Edits to a minibinder for a Lactococcus TetR protein

An arginine on one of the target's helices hydrogen-bonds to the binder's backbone, just where the binder's first helix ends. Around it lies a largely helical surface of greasy and charged side chains. The target is a Lactococcus protein with a Firmicutes-type C-terminal domain of the TetR transcriptional regulators, and the binder is a minibinder of 63 residues. Every complex here is a computed model, and every outcome is a prediction from those models, not a measurement.

Target sequence: MGLGTRENIINSFFRLALQEPNKQHFTLSEIAREANVSRQAIYKKHYKNTEEILEDIRNKMNLEIFKRLDSAVMKEEESPFTFFAKEILPIVYKYRIWFRVLTTTSMDSYYGRIVETRLSTYFLPFLDENDSRKKMHVSEDFKVRIISKNIISIVTAWLNQDFPEPPEAFSKTFLELLTASSNDLLKDEHRL

Starting binder, our first lead: MAESMSSLSREERKAVGAMIFLIDMDDVDVVYDLIKNKRYRELYEYLYGIYQRYLRDHGDDDD

Predicted structure:
Amino acid sequence: MGLGTRENIINSFFRLALQEPNKQHFTLSEIAREANVSRQAIYKKHYKNTEEILEDIRNKMNLEIFKRLDSAVMKEEESPFTFFAKEILPIVYKYRIWFRVLTTTSMDSYYGRIVETRLSTYFLPFLDENDSRKKMHVSEDFKVRIISKNIISIVTAWLNQDFPEPPEAFSKTFLELLTASSNDLLKDEHRL
Amino acid sequence: MAESMSSLSREERKAVGAMIFLIDMDDVDVVYDLIKNKRYRELYEYLYGIYQRYLRDHGDDDD
């Protein structure tokens, strides 16, 4: 375990944020007390302020997603949703405490717009522009926004449970929920 | 004539997907405007510009 002190600082920050979801600012002193370390140790060796903690987590997650997208091979016939469930949900689950902070507290309210934009850009190449047989009367940007918001909503509902299923167990449900209508959910009827 | 994502090469489309992690708050409105207007070549170039800036800013860590 080579990440003990920094990981402890990050986890302590998350615990505080989740305990006080409407609080917008935490001091390094508050985090130090929760982490059982000195404020000066945090300041000199790790973070000058709490925004640097947020930046560090965002950067860690972004790098891991980048490496996965760079190394993973999507088969030509593979659905981008299946690929996303297989390759990205495990990373999202790894950072699930961060996603809970993101969605239930006031800590980083603008990051949701960034995530939505990234998802929209990711799914854009998969729109079938040449198939007019299934044409809907909405723009391409509208379509990718809806897809993105749907994914965010499903992931948020998943990770806000007390004991979210691991991604390997959740992947099938994730894909089913992407195709389920609101009526399907209300009637508890989803036989294909 | 409206652009299509198929006007980008396979490598360019893969690069778009890999570069999405670099989209930040300052980029949100630009990216959606380019998508809305089907300016996909410009979207690729815009994201590639962000990527090049990222490499300059973080490439020194290995030196």

Suppose we make the edit M25S in the binder's second helix, where methionine rests against the target's Y110, R113 and I114. Would that be an upgrade for binding? No, the prediction is more of a wash, and methionine stays. Serine trades that packing for a hydrogen bond to target E55, which suggests that a long greasy side chain is dispensable here.

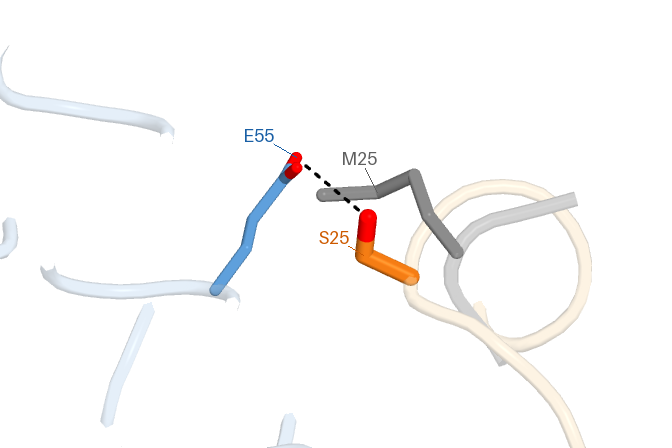
M25S near target E55, with the old binder laid onto the new pose; the old side chain is gray, the new one orange and target residues blue. Only one of the repeated predictions is pictured each time, with dashes for its possible hydrogen bonds; a bond that most other predictions lack is treated as absent in the text.

In the binder's first helix, F21 lies against target F66 while its backbone bonds to R118, the target arginine we began with. Would the F21Y variant bind more weakly than the current lead, or more strongly? More strongly, the models predict, and it becomes the current lead. Tyrosine adds a hydroxyl but keeps the same partners, so the contacts do not explain the gain.

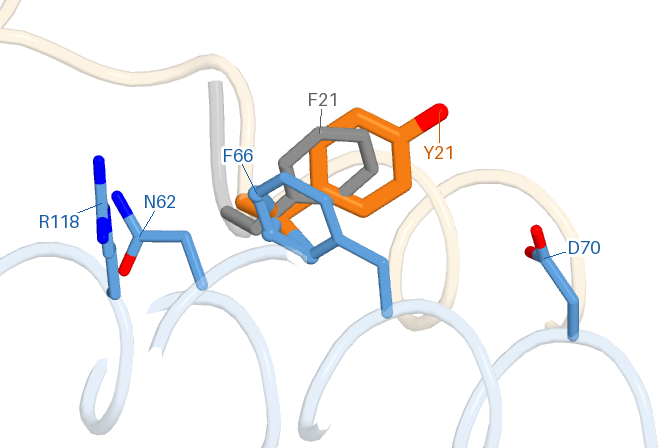
F21Y with target N62, F66, D70 and R118.

Earlier in that helix, binder R10 forms a salt bridge with target E76. What does R10K do to binding? It leaves predicted binding about the same, and arginine remains. Lysine makes the same bridge, so either positive side chain seems to serve.

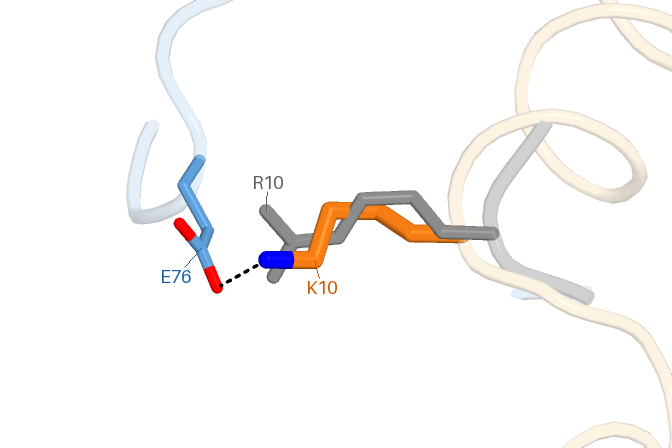
R10K beside target E76.

Binder I35, in the second helix, sits against target L124 and D141. Does I35R gain affinity? No, predicted affinity falls sharply, and the edit is dropped. The variant has no reliably modelled position on the target. Even with an aspartate nearby, a long charged side chain probably cannot replace compact hydrophobic packing.

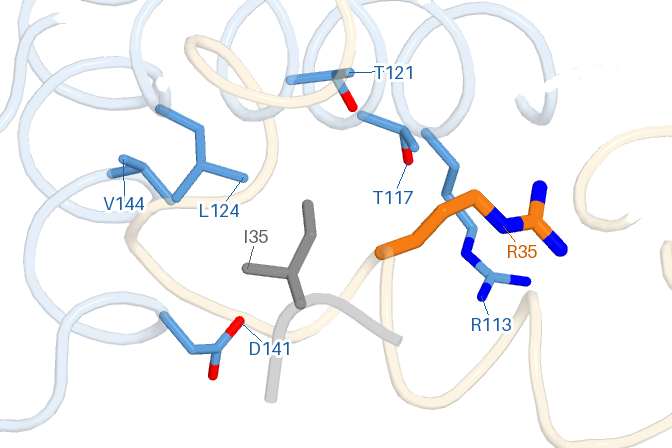
I35R laid onto the earlier pose, with target T121, L124 and D141 among its neighbours.

A turn back along that helix, binder Y32 leans on target T117 and R145. Is Y32Q likely to hurt the interaction? No, it is expected to stay much the same, and the current lead stands. Glutamine still touches target T117 and hydrogen-bonds to it and to R113, so polar contacts may make up for the missing ring.

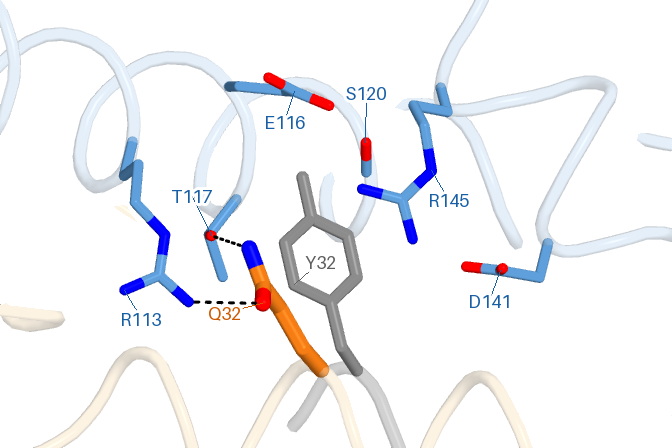
Y32Q with target R113, T117 and R145.

Return to binder Y21, with its ring on target F66 and its backbone bonded to R118. Suppose we swap in leucine, Y21L. Is that an upgrade? No, it is a large predicted downgrade, and we keep tyrosine. No dependable bound arrangement emerges. Leucine is hydrophobic too, so this spot seems to call for the breadth or flatness of an aromatic ring.

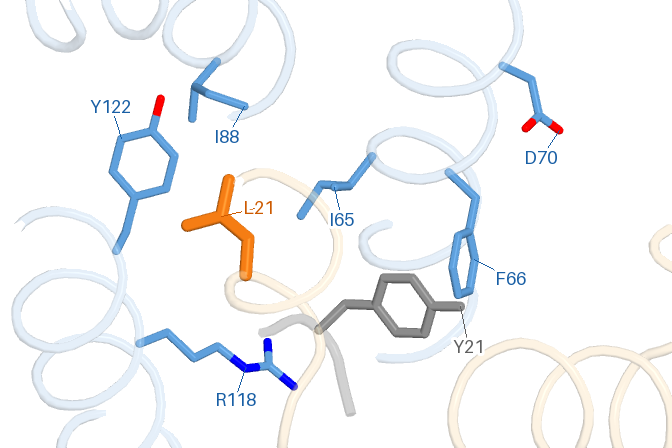
Y21L among target I65, F66, I88, R118 and Y122.

In the binder's opening loop, M5 covers target L124 and P125, and its backbone hydrogen-bonds to E129. Would M5K bind more weakly than the current lead, or more strongly? Far more weakly, by prediction, so methionine stays. The models cannot place this variant with confidence. Lysine has similar reach, but its charge is probably unwelcome on that nonpolar patch.

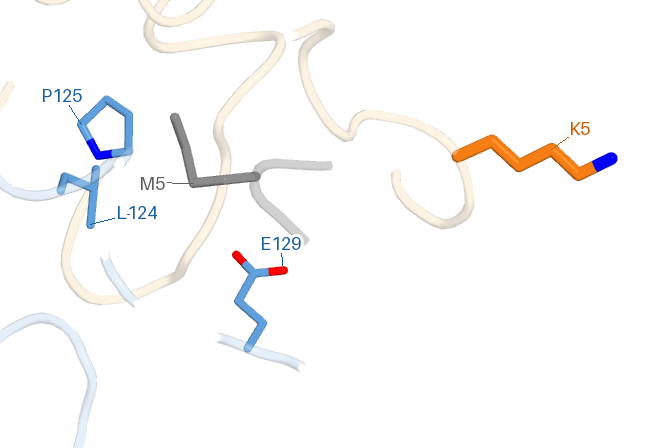
M5K laid onto the earlier pose, beside target L124, P125 and E129.

Binder V28, in the second helix, nestles against target R113, I114 and T117. What does V28P do to binding? It severely impairs predicted binding and is set aside. No trustworthy complex is available to inspect, but proline lacks the amide hydrogen that helices use for bonding, and it may distort this stretch of the binding face.

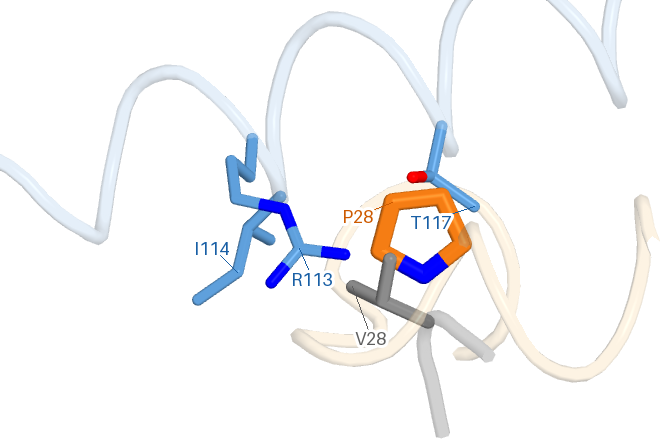
V28P laid onto the earlier pose, against target R113, I114 and T117.

Consider binder Y32 again, still resting on target T117 and R145. Is Y32R an edit that gains affinity? Yes, predicted affinity improves, and this variant becomes the current lead. Arginine keeps both contacts, hydrogen-bonds to target S120 and forms a salt bridge with D141, which plausibly outweighs the like charge of nearby R145. Elsewhere, binder Y21 gains packing with target I65, L69 and R118, so the benefit may not be wholly local.

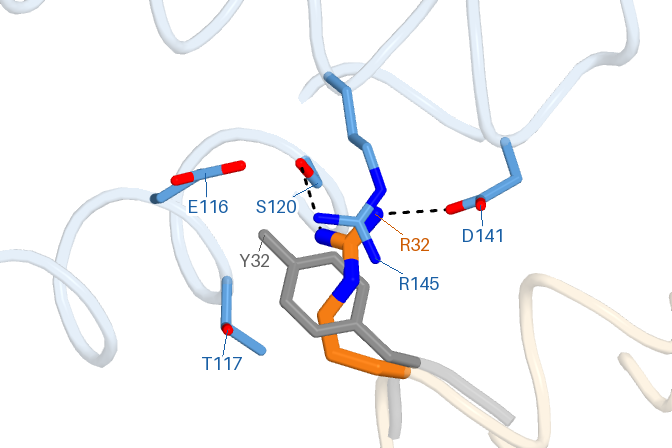
Y32R with target E116, T117, S120, D141 and R145.

From the binder's third helix, Y40 touches target L124 and hydrogen-bonds to E140. Is Y40I likely to hurt? Yes, it is predicted to hurt badly, and tyrosine is retained. The variant's placement is uncertain. Isoleucine is shorter and has no hydroxyl, so it presumably cannot serve both the greasy partner and the acidic one.

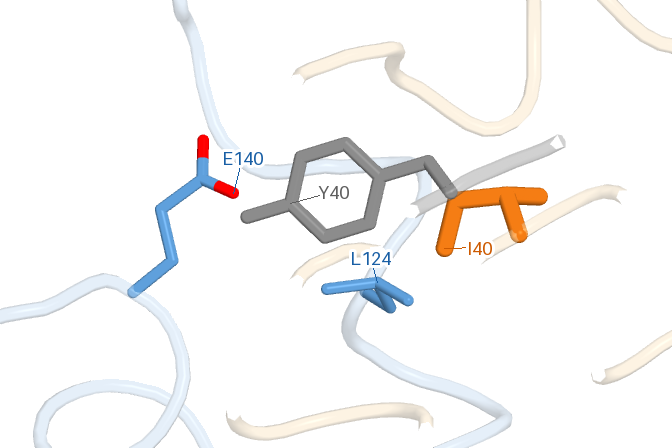
Y40I beside target L124 and E140.

Binder I20, in the first helix, contacts target L69, R118, T121 and Y122. Suppose we merely move its branch point with I20L. Would that be an upgrade? No, it is a predicted downgrade and is not kept. Leucine retains T121, Y122 and the backbone bond to R118, but its side chain leaves L69 and R118 for F66. Binder Y21 also loses its packing against target I65, L69 and R118, suggesting that leucine gets in its neighbour's way.

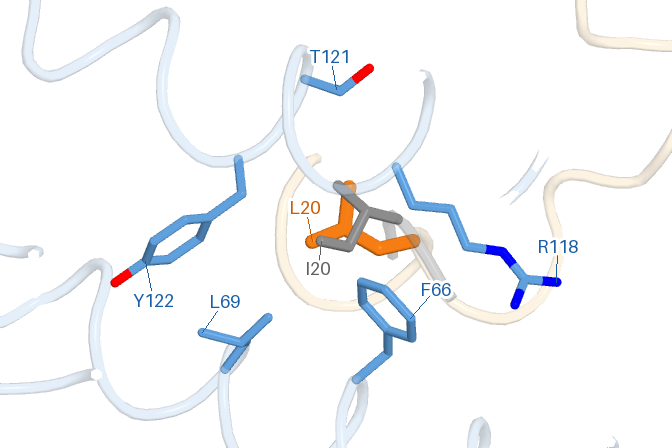
I20L with target F66, L69, R118, T121 and Y122.

In the opening loop, binder S4 hydrogen-bonds to target E129. Would S4G bind more weakly or more strongly? Probably neither; the predictions are roughly equal, and serine stays. Glycine makes no lasting contact with the target, so that bond appears to contribute little.

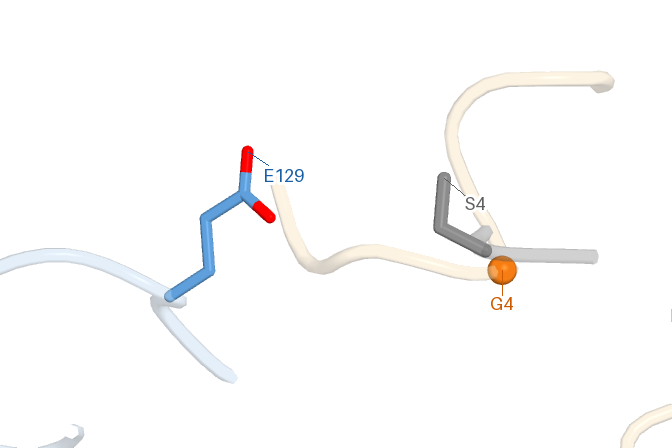
S4G beside target E129.

Binder Y21 now lies against target I65, L69 and R118, with its backbone still bonded to R118. What does the reversal Y21F do to binding? It enhances predicted binding and gives us a new current lead. Phenylalanine keeps that packing and adds target F66, though the backbone bond goes, and binder A18 and L22 also meet F66. Why should the preference flip? Perhaps, with binder R32 present, the ring sits in greasier surroundings where a hydroxyl is a burden. The choice between the two rings seems to depend on the rest of the design.

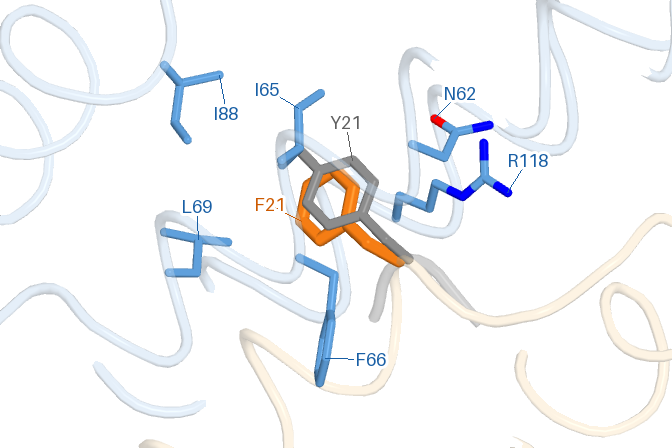
Y21F among target I65, F66, L69 and R118.

Binder D29, in the second helix, makes a salt bridge with target R113. Does D29Q gain affinity? No, computed affinity is essentially unchanged, and aspartate remains. Glutamine finds no steady partner, so the bridge seems to be worth little, as is common when water competes for the charges.

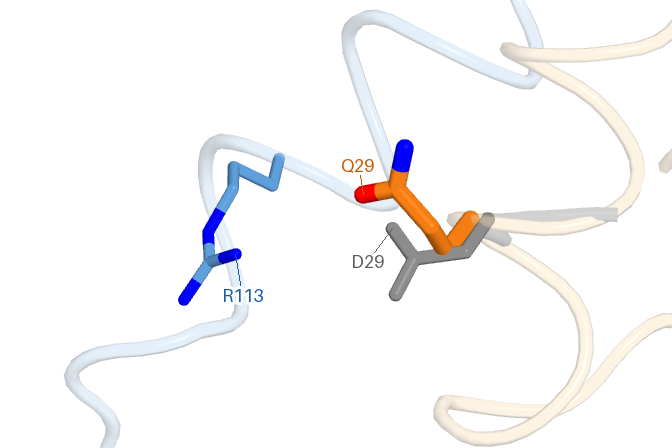
D29Q beside target R113.

In the current lead, binder I20 presses on target R118 and T121. Is trimming it with I20A likely to hurt? No, it is predicted to help, and the variant takes over as the current lead. Alanine touches target T121 and Y122. Next door, binder F21 gains contact with target I88 and a backbone hydrogen bond to N62, while binder V16 meets target P125. A small residue may let the ring settle in more fully, which would also fit the poorer result with leucine.

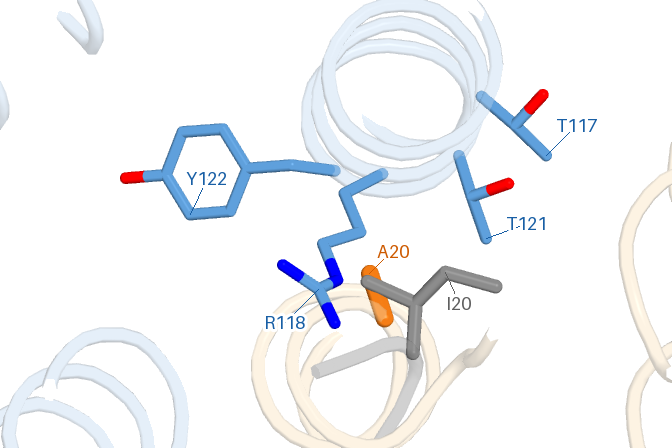
I20A with target T117, R118, T121 and Y122.

In the loop after the first helix, binder I23 lies across target T117, R118 and T121, with a backbone bond to R118. Suppose we shorten it with I23V. Is that an upgrade? No, the models call it about even, and isoleucine stays. Valine loses the packing but holds the backbone bond, so those side-chain contacts appear to be secondary.

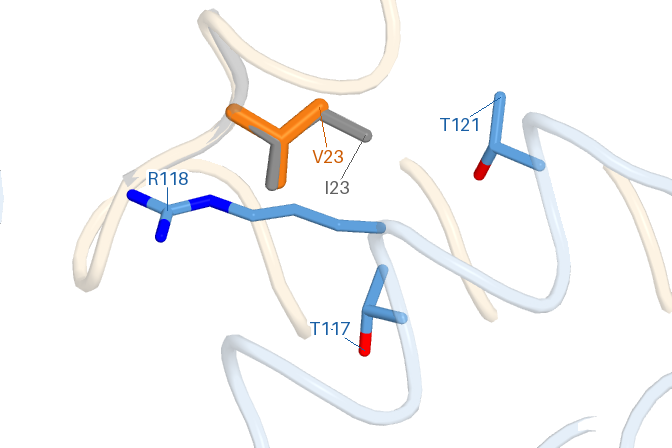
I23V with target T117, R118 and T121.

Binder I35 now touches target T121 as well as L124 and D141. Would I35N bind more weakly than the current lead, or more strongly? Much more weakly, according to the prediction, and it is discarded. No convincing complex results. Asparagine is close to isoleucine in size, so this and the arginine variant together point to lost hydrophobic packing as the likely cause.

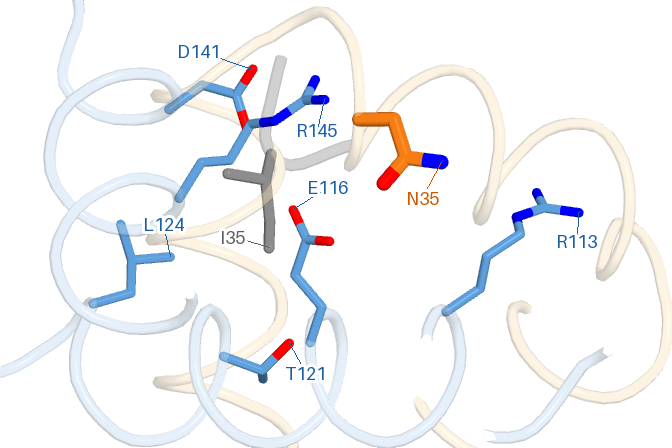
I35N laid onto the earlier pose, near target T121, L124 and D141.

At the end of the first helix, binder L22 rests on target F66. What does L22H do to binding? It impairs modelled binding, so leucine is kept. Histidine still touches F66, but binder A18 loses that contact, and binder F21 loses target I88 and shifts its backbone bond from N62 to R118. A more polar ring may unsettle the whole hydrophobic cluster.

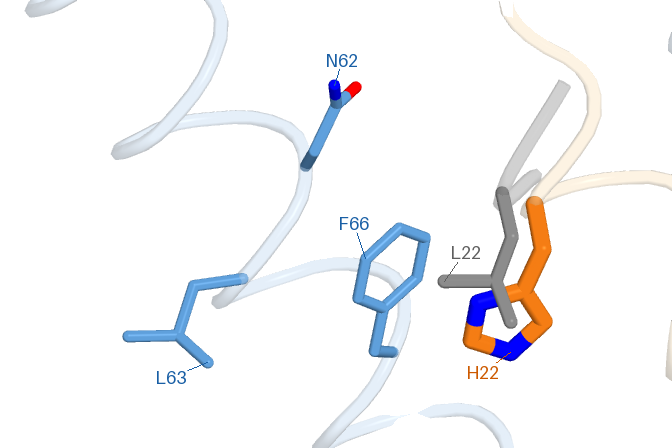
L22H with target N62, L63 and F66.

The best design overall carries I20A and Y32R, with position 21 back at phenylalanine. It is predicted to bind far better than the start, and its interface is modelled with confidence.

Final binder: MAESMSSLSREERKAVGAMAFLIDMDDVDVVRDLIKNKRYRELYEYLYGIYQRYLRDHGDDDD

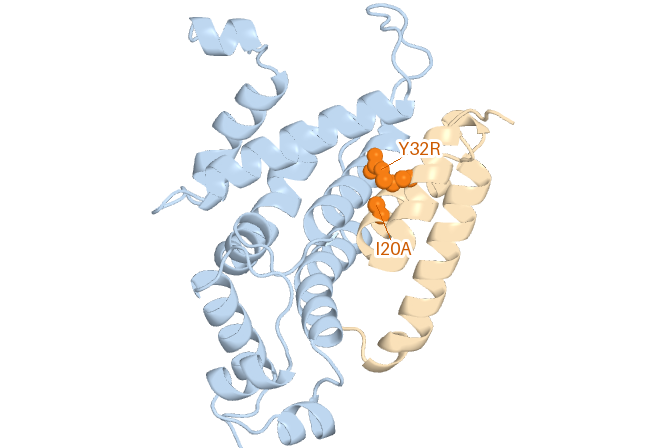
The final complex, with the target pale blue, the binder pale orange and the side chains changed by I20A and Y32R as orange spheres.

What, then, does this target want from a binder? The predictions favor an aromatic ring at binder position 21, phenylalanine in the final setting, seated among target I65, F66, L69, I88, R118 and Y122. They favor flanking it with a small alanine at 20 and a leucine at 22 against target F66. Around target L124 they favor methionine at binder position 5, isoleucine at 35 and tyrosine at 40, which also hydrogen-bonds to target E140. Along the binder's second helix, valine at 28 suits target I114 and T117, and arginine at 32 finds an acidic partner, target D141 at first and E116 in the final model.

Binder positions 4, 10, 23, 25 and 29 each tolerate the edit tried, even where a hydrogen bond or salt bridge disappears. What the predictions disfavor is charge at 5, a charged or polar side chain at 35, proline at 28, leucine at 20, histidine at 22, and an aliphatic side chain in place of the ring at 21 or 40.